# A minibinder against a Bacillales PRC-barrel protein

The target was a PRC-barrel domain-containing protein from Bacillales, possibly a single domain of it: MRTFSLLKGLPVFELKTGNKAGDICDLSISGTGKVQGLLLRKGALLKKTYIINIEDVASFGWDGVMIEDTSVLQAIPKHEDYTCETHNRLTGKMIMSREGERLGLLEDVYFKEELGTIVGYEMSDGFFSDVLEGKRVIKTDDPPAIGKDAIIVNVK

The starting design was a 92-residue minibinder: DRVERIVRELKEAYLEKGNGNTLAELVRRLPGYNLDFDAKRLEDGTIRLVVIAVDIETGDFRFFSFSLKSVERLVRAARRLLRRLLREYRAR

Modelled complex:
Amino acid sequence: MRTFSLLKGLPVFELKTGNKAGDICDLSISGTGKVQGLLLRKGALLKKTYIINIEDVASFGWDGVMIEDTSVLQAIPKHEDYTCETHNRLTGKMIMSREGERLGLLEDVYFKEELGTIVGYEMSDGFFSDVLEGKRVIKTDDPPAIGKDAIIVNVK
Amino acid sequence: DRVERIVRELKEAYLEKGNGNTLAELVRRLPGYNLDFDAKRLEDGTIRLVVIAVDIETGDFRFFSFSLKSVERLVRAARRLLRRLLREYRAR
Repeated sequence: MRTFSLLKGLPVFELKTGNKAGDICDLSISGTGKVQGLLLRKGALLKKTYIINIEDVASFGWDGVMIEDTSVLQAIPKHEDYTCETHNRLTGKMIMSREGERLGLLEDVYFKEELGTIVGYEMSDGFFSDVLEGKRVIKTDDPPAIGKDAIIVNVK
Repeated sequence: DRVERIVRELKEAYLEKGNGNTLAELVRRLPGYNLDFDAKRLEDGTIRLVVIAVDIETGDFRFFSFSLKSVERLVRAARRLLRRLLREYRAR
């Protein structure tokens, strides 16, 4: 399992060439709580953003994400997807239970690498970063409802 | 290096201190869980620590997330977590 915040900024390498393809800048997330792909920034001066579909990732390494080659880089779809930080932003969005309880503001997502299934939502409900008791993470097995104004989750 | 490979000492913090003096016993091997650690030093100087605990019997998992201002605080948070998980296991 991986989190967005710890993946952000990792380099992407091509297995066939050993070349760096770019750096991870974001995640593309569906309205049903699946990571559809990794957003990659590539280029020196005018960086361009591509998507790597989750199924096209060869491996999630410690120091980098591996792809076969640049043939898996695609243009970002024009349909309305969510991202963590870039557009239709999920970070800072209100999380509510199905019973209408405000649970907090989203800080990070936890997902399984195989299919991109989101399994945890980390809350930013705190002003101090140096808390030894840790942050609240809501575990869920059910699909959320992700909308413009809130993320609705089934708390277990 | 990713916070010196999750502070190499942290992986080895499952081990008793090798010097043998005053040992506040760290859990040498945490019974009941497989633990995965990940960490990253952020640009503001804070350290993000994530621990994923997988229950060996059930396959269920728990997430523990920390934002800490130093390596010392990271080690303290990890030790506190390990002692908590060991205490919970012993109460089963």

All structures and outcomes described here were computed, and none is an experimental result.

The binder lay against the target with a β-sheet. Its strand 4 made a backbone hydrogen bond with target K135 and covered a hydrophobic patch formed by target M1, Y110, V119 and V137. Strands 2 and 3 faced target L6, and strand 3 also reached the target's acidic pair, D108 and E122. At the margins, binder helix 2 met target residues D130 to E133, and helix 1 touched target W62. Each mutant was compared with the best design so far, called the reference.

## Strand 4 and its neighbours

The first mutant combined I6L and S65D. Binder I6, in helix 1, had no lasting target contact. S65, in strand 4, hydrogen-bonded to target E122 and supplied the backbone link to K135. The mutant scored far below the reference, and the model could not place it reliably on the target. An aspartate beside E122 would probably be repelled, although a contribution from I6L could not be excluded.

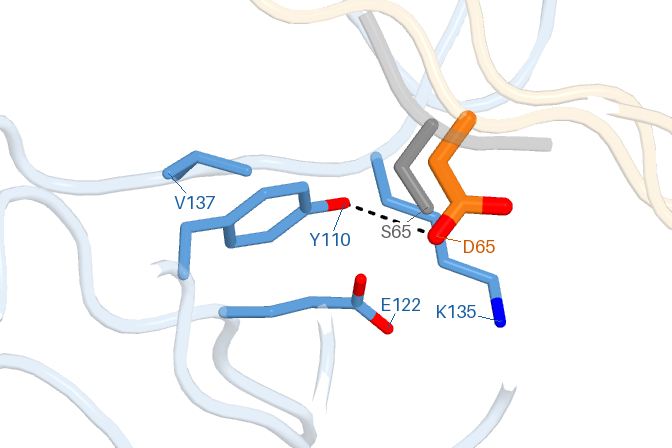
S65D near target Y110, E122, K135 and V137, with the old side chain gray, the new one orange and target residues blue. Only one of the repeated predictions is pictured each time, with dashes for its possible hydrogen bonds; only those that persist from model to model count as bonds in the text.

Next came A39V with F66L. Binder A39, in strand 2, only grazed target L6, while F66, in strand 4, rested against target L132, E133 and G134. The result was a large predicted loss, with no dependable binding arrangement. Leucine may have covered that surface less well than the broad aromatic ring, or valine may have disturbed the binder's own packing.

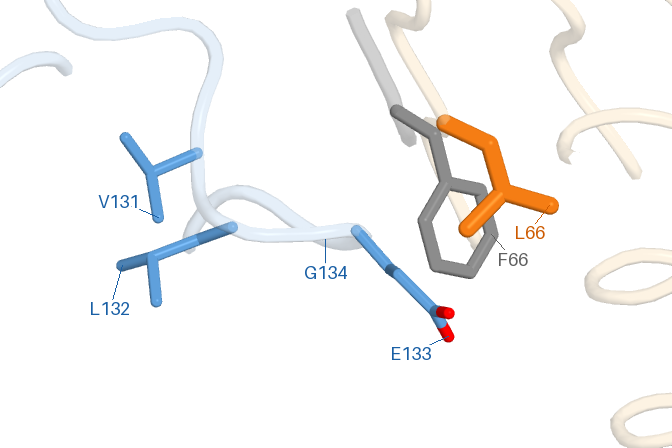
F66L beside target V131, L132, E133 and G134.

S65W alone replaced the serine that bonded to target E122 and K135. By the model, this mutant was far less likely to bind, and its position on the target was uncertain. Tryptophan was probably too bulky for a spot where the two backbones came close enough to hydrogen-bond.

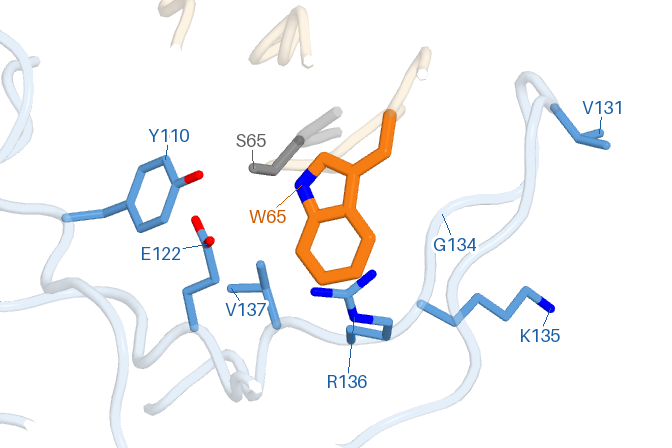
S65W among target Y110, E122, V131 and G134 to V137.

F63N and F66H changed two rings on strand 4. Binder F63 had covered target M1, Y110, V119 and V137, and F66 had met L132 to G134. The pair ranked lower. The binder shifted, with N63 retaining only target Y110 and V137, and H66 hydrogen-bonding to the backbone of target D130 and V131. Binder I52 and F61 now reached Y110, while V50 lost it. A small polar side chain likely suited the hydrophobic patch poorly, though neither mutation was tested alone.

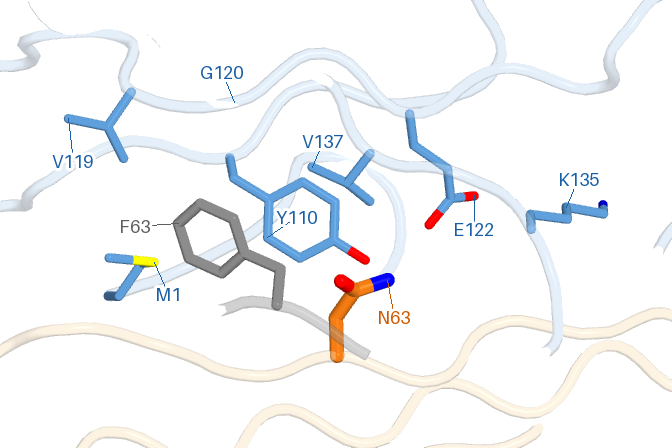
F63N with target M1, Y110, V119, V137 and nearby residues.

I52V and D60E were both conservative mutations. Binder I52, in strand 3, leaned on target M1, and D60, in strand 4, formed a salt bridge with target K139. Together they were predicted to impair binding. E60 kept the salt bridge, whereas V52 scarcely reached M1. The reduced hydrophobic contact was a plausible cause, but the more flexible glutamate might also have carried a cost.

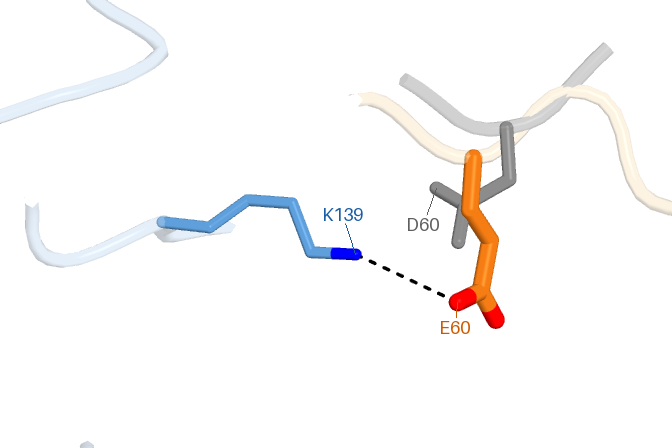
D60E and target K139.

## The acidic pair and the flanks of the sheet

R48K altered a strand 3 residue that hydrogen-bonded to target S5, touched L6 and formed salt bridges with D108 and E122, while sitting near the positive charge of target K135. The mutant scored above the reference and replaced it. K48 kept both salt bridges and still touched S5 and L6, though without the hydrogen bond. It was no longer close to K135, and binder L68 gained contact with target V131 and L132. Lysine seemed to satisfy the acidic pair with less repulsion from K135.

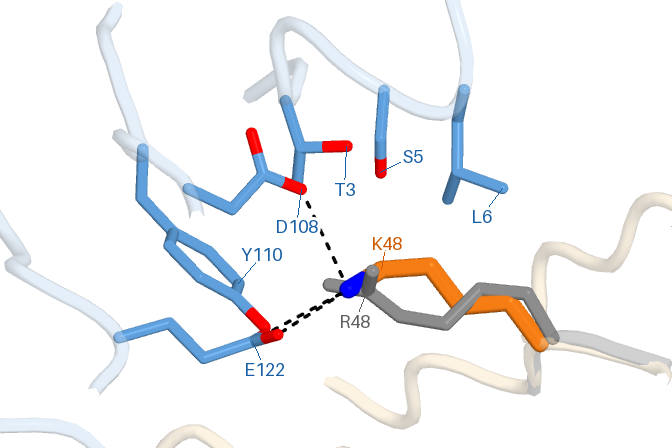
R48K with target T3, S5, L6, D108, Y110 and E122.

With K48 in place, F61E was paired with R80Y. Binder F61 lay against target M1, V119 and K139, and its backbone hydrogen-bonded to K139. R80, in helix 2, touched target L132 and formed a salt bridge with E133. The ranking hardly moved, and the reference stayed. E61 found a salt bridge with target K112, while Y80 only brushed L132. The new charge pair may have offset the lost contacts, or those contacts may have mattered little.

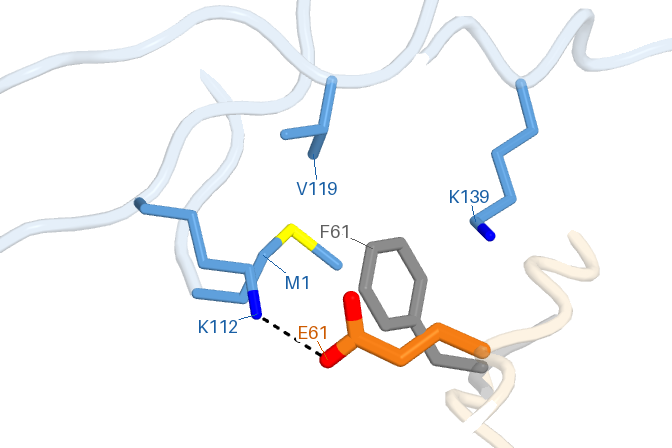
F61E near target M1, K112, V119 and K139.

K48N with S65D changed both binder residues that engaged target E122: the lysine that also paired with D108, and the serine linked to K135. The predicted loss was large, and no reliable complex emerged. Removing a positive charge and adding a negative one probably made the sheet a poor match for the acidic pair, in keeping with the earlier mutant containing S65D.

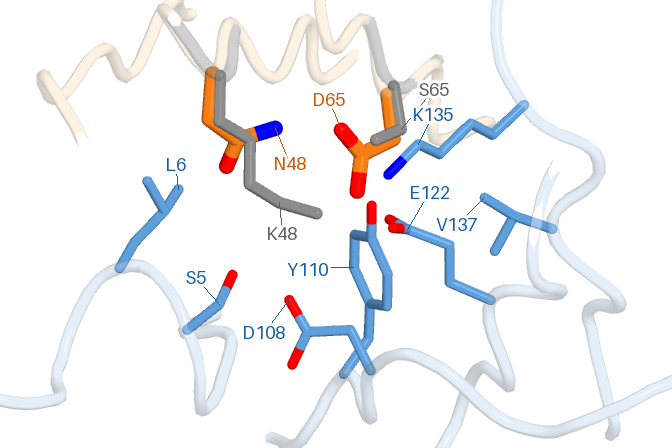
K48N and S65D, laid onto the reference's pose, near target S5, L6, D108, Y110, E122 and K135.

## Around target L6, L132 and K139

L23I came together with R73Q. Binder L23, in a loop, had no consistent target contact. R73, in helix 2, touched target L132 and held D130 through a salt bridge and a hydrogen bond to its backbone. This mutant ranked far higher and became the reference.

I23 nestled against target L6, L10 and W62, and its backbone hydrogen-bonded to that of W62. Nearby, binder K17 formed a salt bridge with target D63, T22 touched D63, and E25 met W62. Q73 only skimmed target V131 and L132, binder L68 lost contact with D130 and L132, and binder K40 lost its hydrogen bond to target S5. The predicted gain likely came from the newly engaged surface around W62. The β-branched isoleucine may have shaped the loop, or releasing D130 may have let the binder settle differently; the two mutations were not separated.

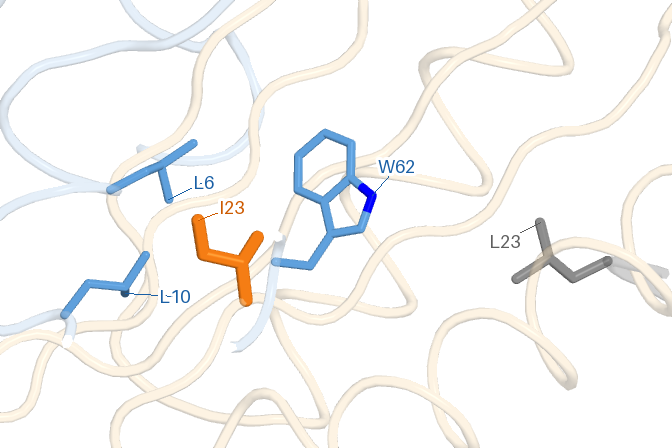
L23I beside target L6, L10 and W62, with the unmutated binder laid onto the mutant's pose.

D60Q and F61E followed. Binder D60 had the salt bridge to target K139, and F61 touched M1 and K139. Predicted binding was essentially unchanged, so neither was kept. Q60 made no lasting contact, while E61 paired with target K112 and retained the backbone hydrogen bond to K139. One salt bridge may simply have stood in for another.

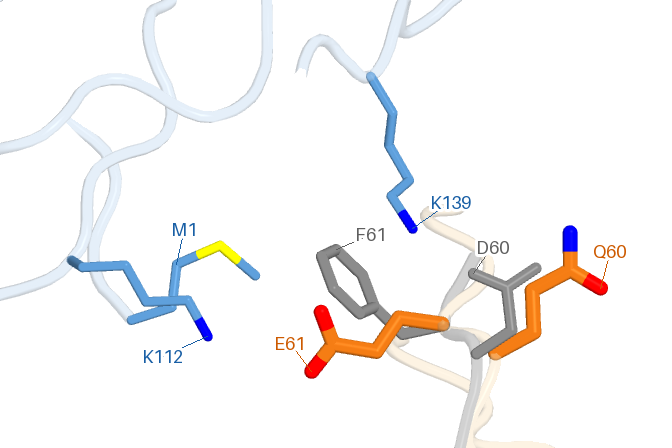
F61E and D60Q with target M1, K112 and K139.

V50F was combined with Q73N. Binder V50, in strand 3, sat against target L6 and Y110, whereas Q73 had only faint contact with V131 and L132. The model made this mutant much less likely to bind. F50 touched target T3, L6 and Y110, N73 remained marginal, and binder R80 gained contact with L132. However, binder I23 lost L6, and K17 and T22 lost target D63. The larger ring probably wedged the loop region away from the target, although Q73N could have contributed.

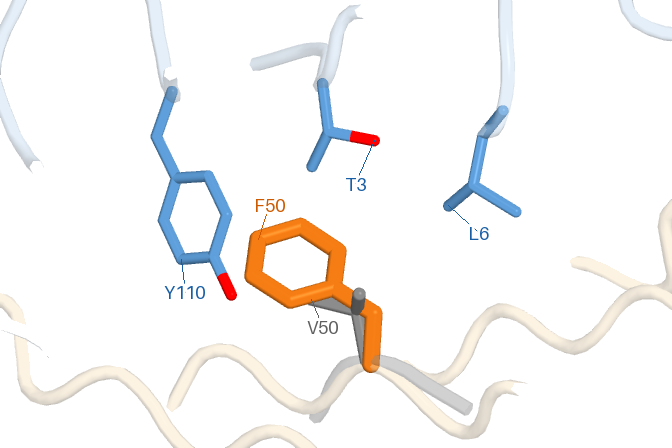
V50F among target T3, L6 and Y110.

E16R and R76A lay in the binder's helices, where E16 had no regular target partner and R76 touched target L132. The mutant scored about level with the reference and was not carried forward. R16 likewise found no partner, and A76 still reached L132, suggesting that this contact needed neither the length nor the charge of arginine.

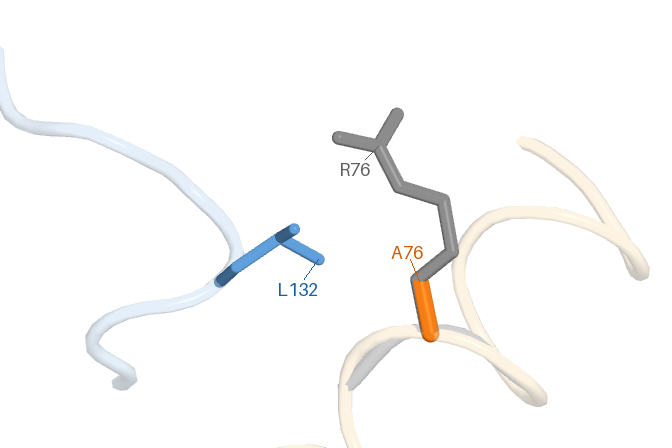
R76A and target L132.

## From target W62 across to Y110

E25H and D38Q changed two acidic binder residues that touched target W62. E25, in strand 1, also hydrogen-bonded to it, while D38 approached from strand 2. The pair was predicted to improve binding, and both mutations entered the reference. H25 preserved the contact and hydrogen bond with W62. Q38 kept W62, added target L6 and hydrogen-bonded to the backbone of target M1. Glutamine's longer reach may have helped, as may having fewer charges beside a largely hydrophobic surface, but neither mutation could be credited alone.

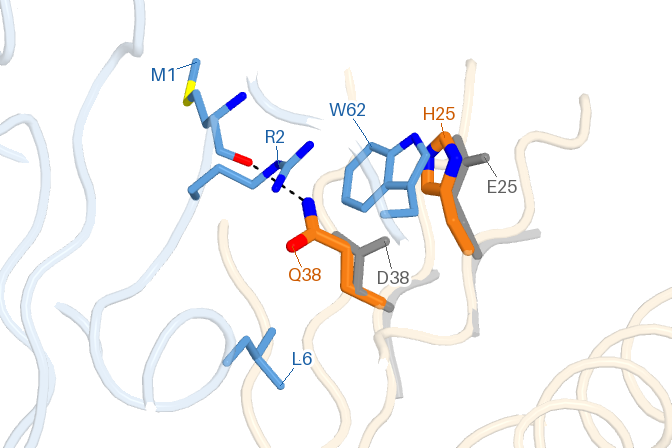
D38Q and E25H near target M1, R2, L6 and W62.

S65L replaced a serine that by then hydrogen-bonded to target Y110 as well as E122, alongside its backbone link to K135. It ranked lower than the reference. L65 kept the backbone link and pressed against target Y110, E122 and V137, but the side-chain hydrogen bonds were gone. Nonpolar contact apparently did not repay the cost of covering polar groups without bonding to them.

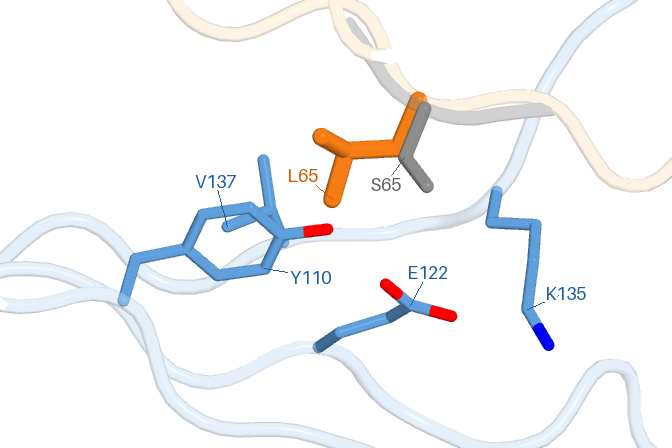
S65L with target Y110, E122, K135 and V137.

D60L and F61L put leucines in place of the aspartate paired with target K139 and the ring touching M1 and K139. There was no appreciable predicted change, and the reference stood. L60 hardly reached K139, L61 kept only the backbone hydrogen bond, and binder S65 lost its bond to target Y110. As with the F61E mutants, this end of strand 4 appeared tolerant of different side chains.

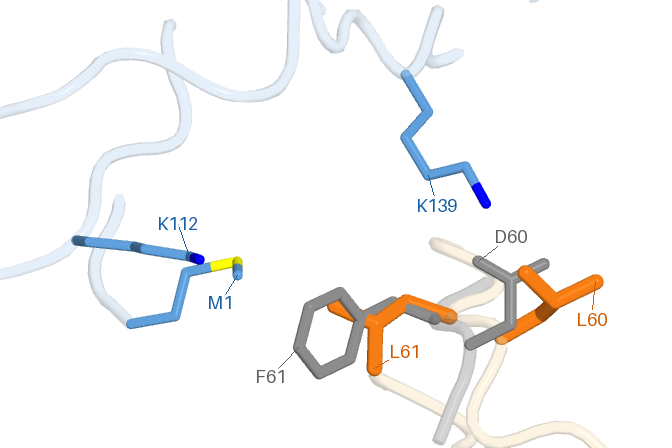
F61L and D60L beside target M1, K112 and K139.

K48E with F63Y reversed the charge facing target D108 and E122 and added a hydroxyl to the ring covering target M1, Y110, V119, V137 and K139. The mutant scored below the reference. Y63 kept all those partners. E48 gained a salt bridge with target K135 but sat close to both acids, while binder F61 lost its packing against K139 and S65 its bond to Y110. Charge repulsion was the likelier cause, though the tyrosine was not tested separately.

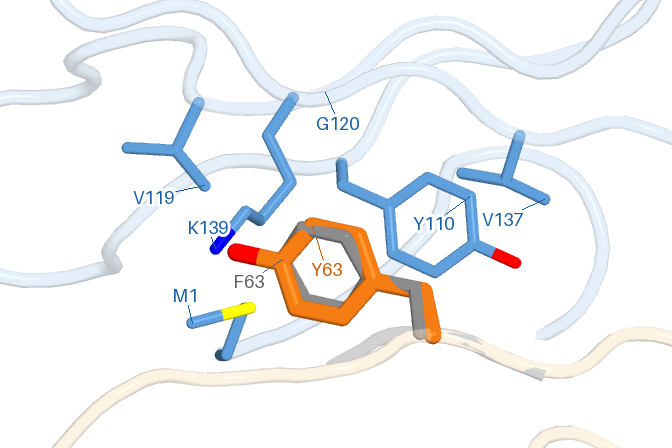
F63Y among target M1, Y110, V119, G120, V137 and K139.

## The whole interface

The best design was the reference established by E25H and D38Q, which also carried R48K, L23I and R73Q. It ranked far above the start, and its interface was predicted with confidence.

Its sequence was: DRVERIVRELKEAYLEKGNGNTIAHLVRRLPGYNLDFQAKRLEDGTIKLVVIAVDIETGDFRFFSFSLKSVEQLVRAARRLLRRLLREYRAR

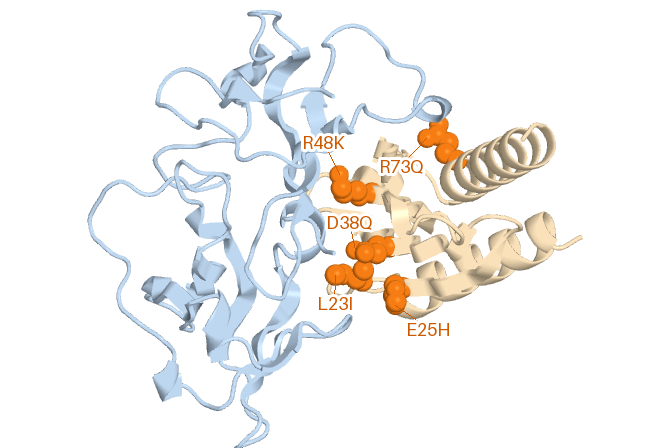
The final complex, with the target pale blue, the binder pale orange and the side chains that differ from the start as orange spheres.

At the centre of the site, the predictions favored a positive residue at binder position 48, lysine over arginine, facing target D108 and E122. They favored a small hydrogen-bonding serine at 65, a compact valine at 50 against target L6 and Y110, and phenylalanines at 63 and 66. Around target W62, they favored binder I23 with H25 and Q38, supported by K17 pairing with target D63, in a design that also had glutamine at 73. Only positions 48 and 65 were changed singly, so the other preferences rested on paired mutations.

The predictions argued against bulky or acidic residues at binder position 65, loss of the positive charge at 48, a large ring at 50, and smaller or more polar replacements at 63 and 66. Shortening I52 alongside D60E also fared worse. Positions 60, 61, 76 and 80 otherwise accepted substantial changes with little predicted effect, making them the likeliest places to vary the interface.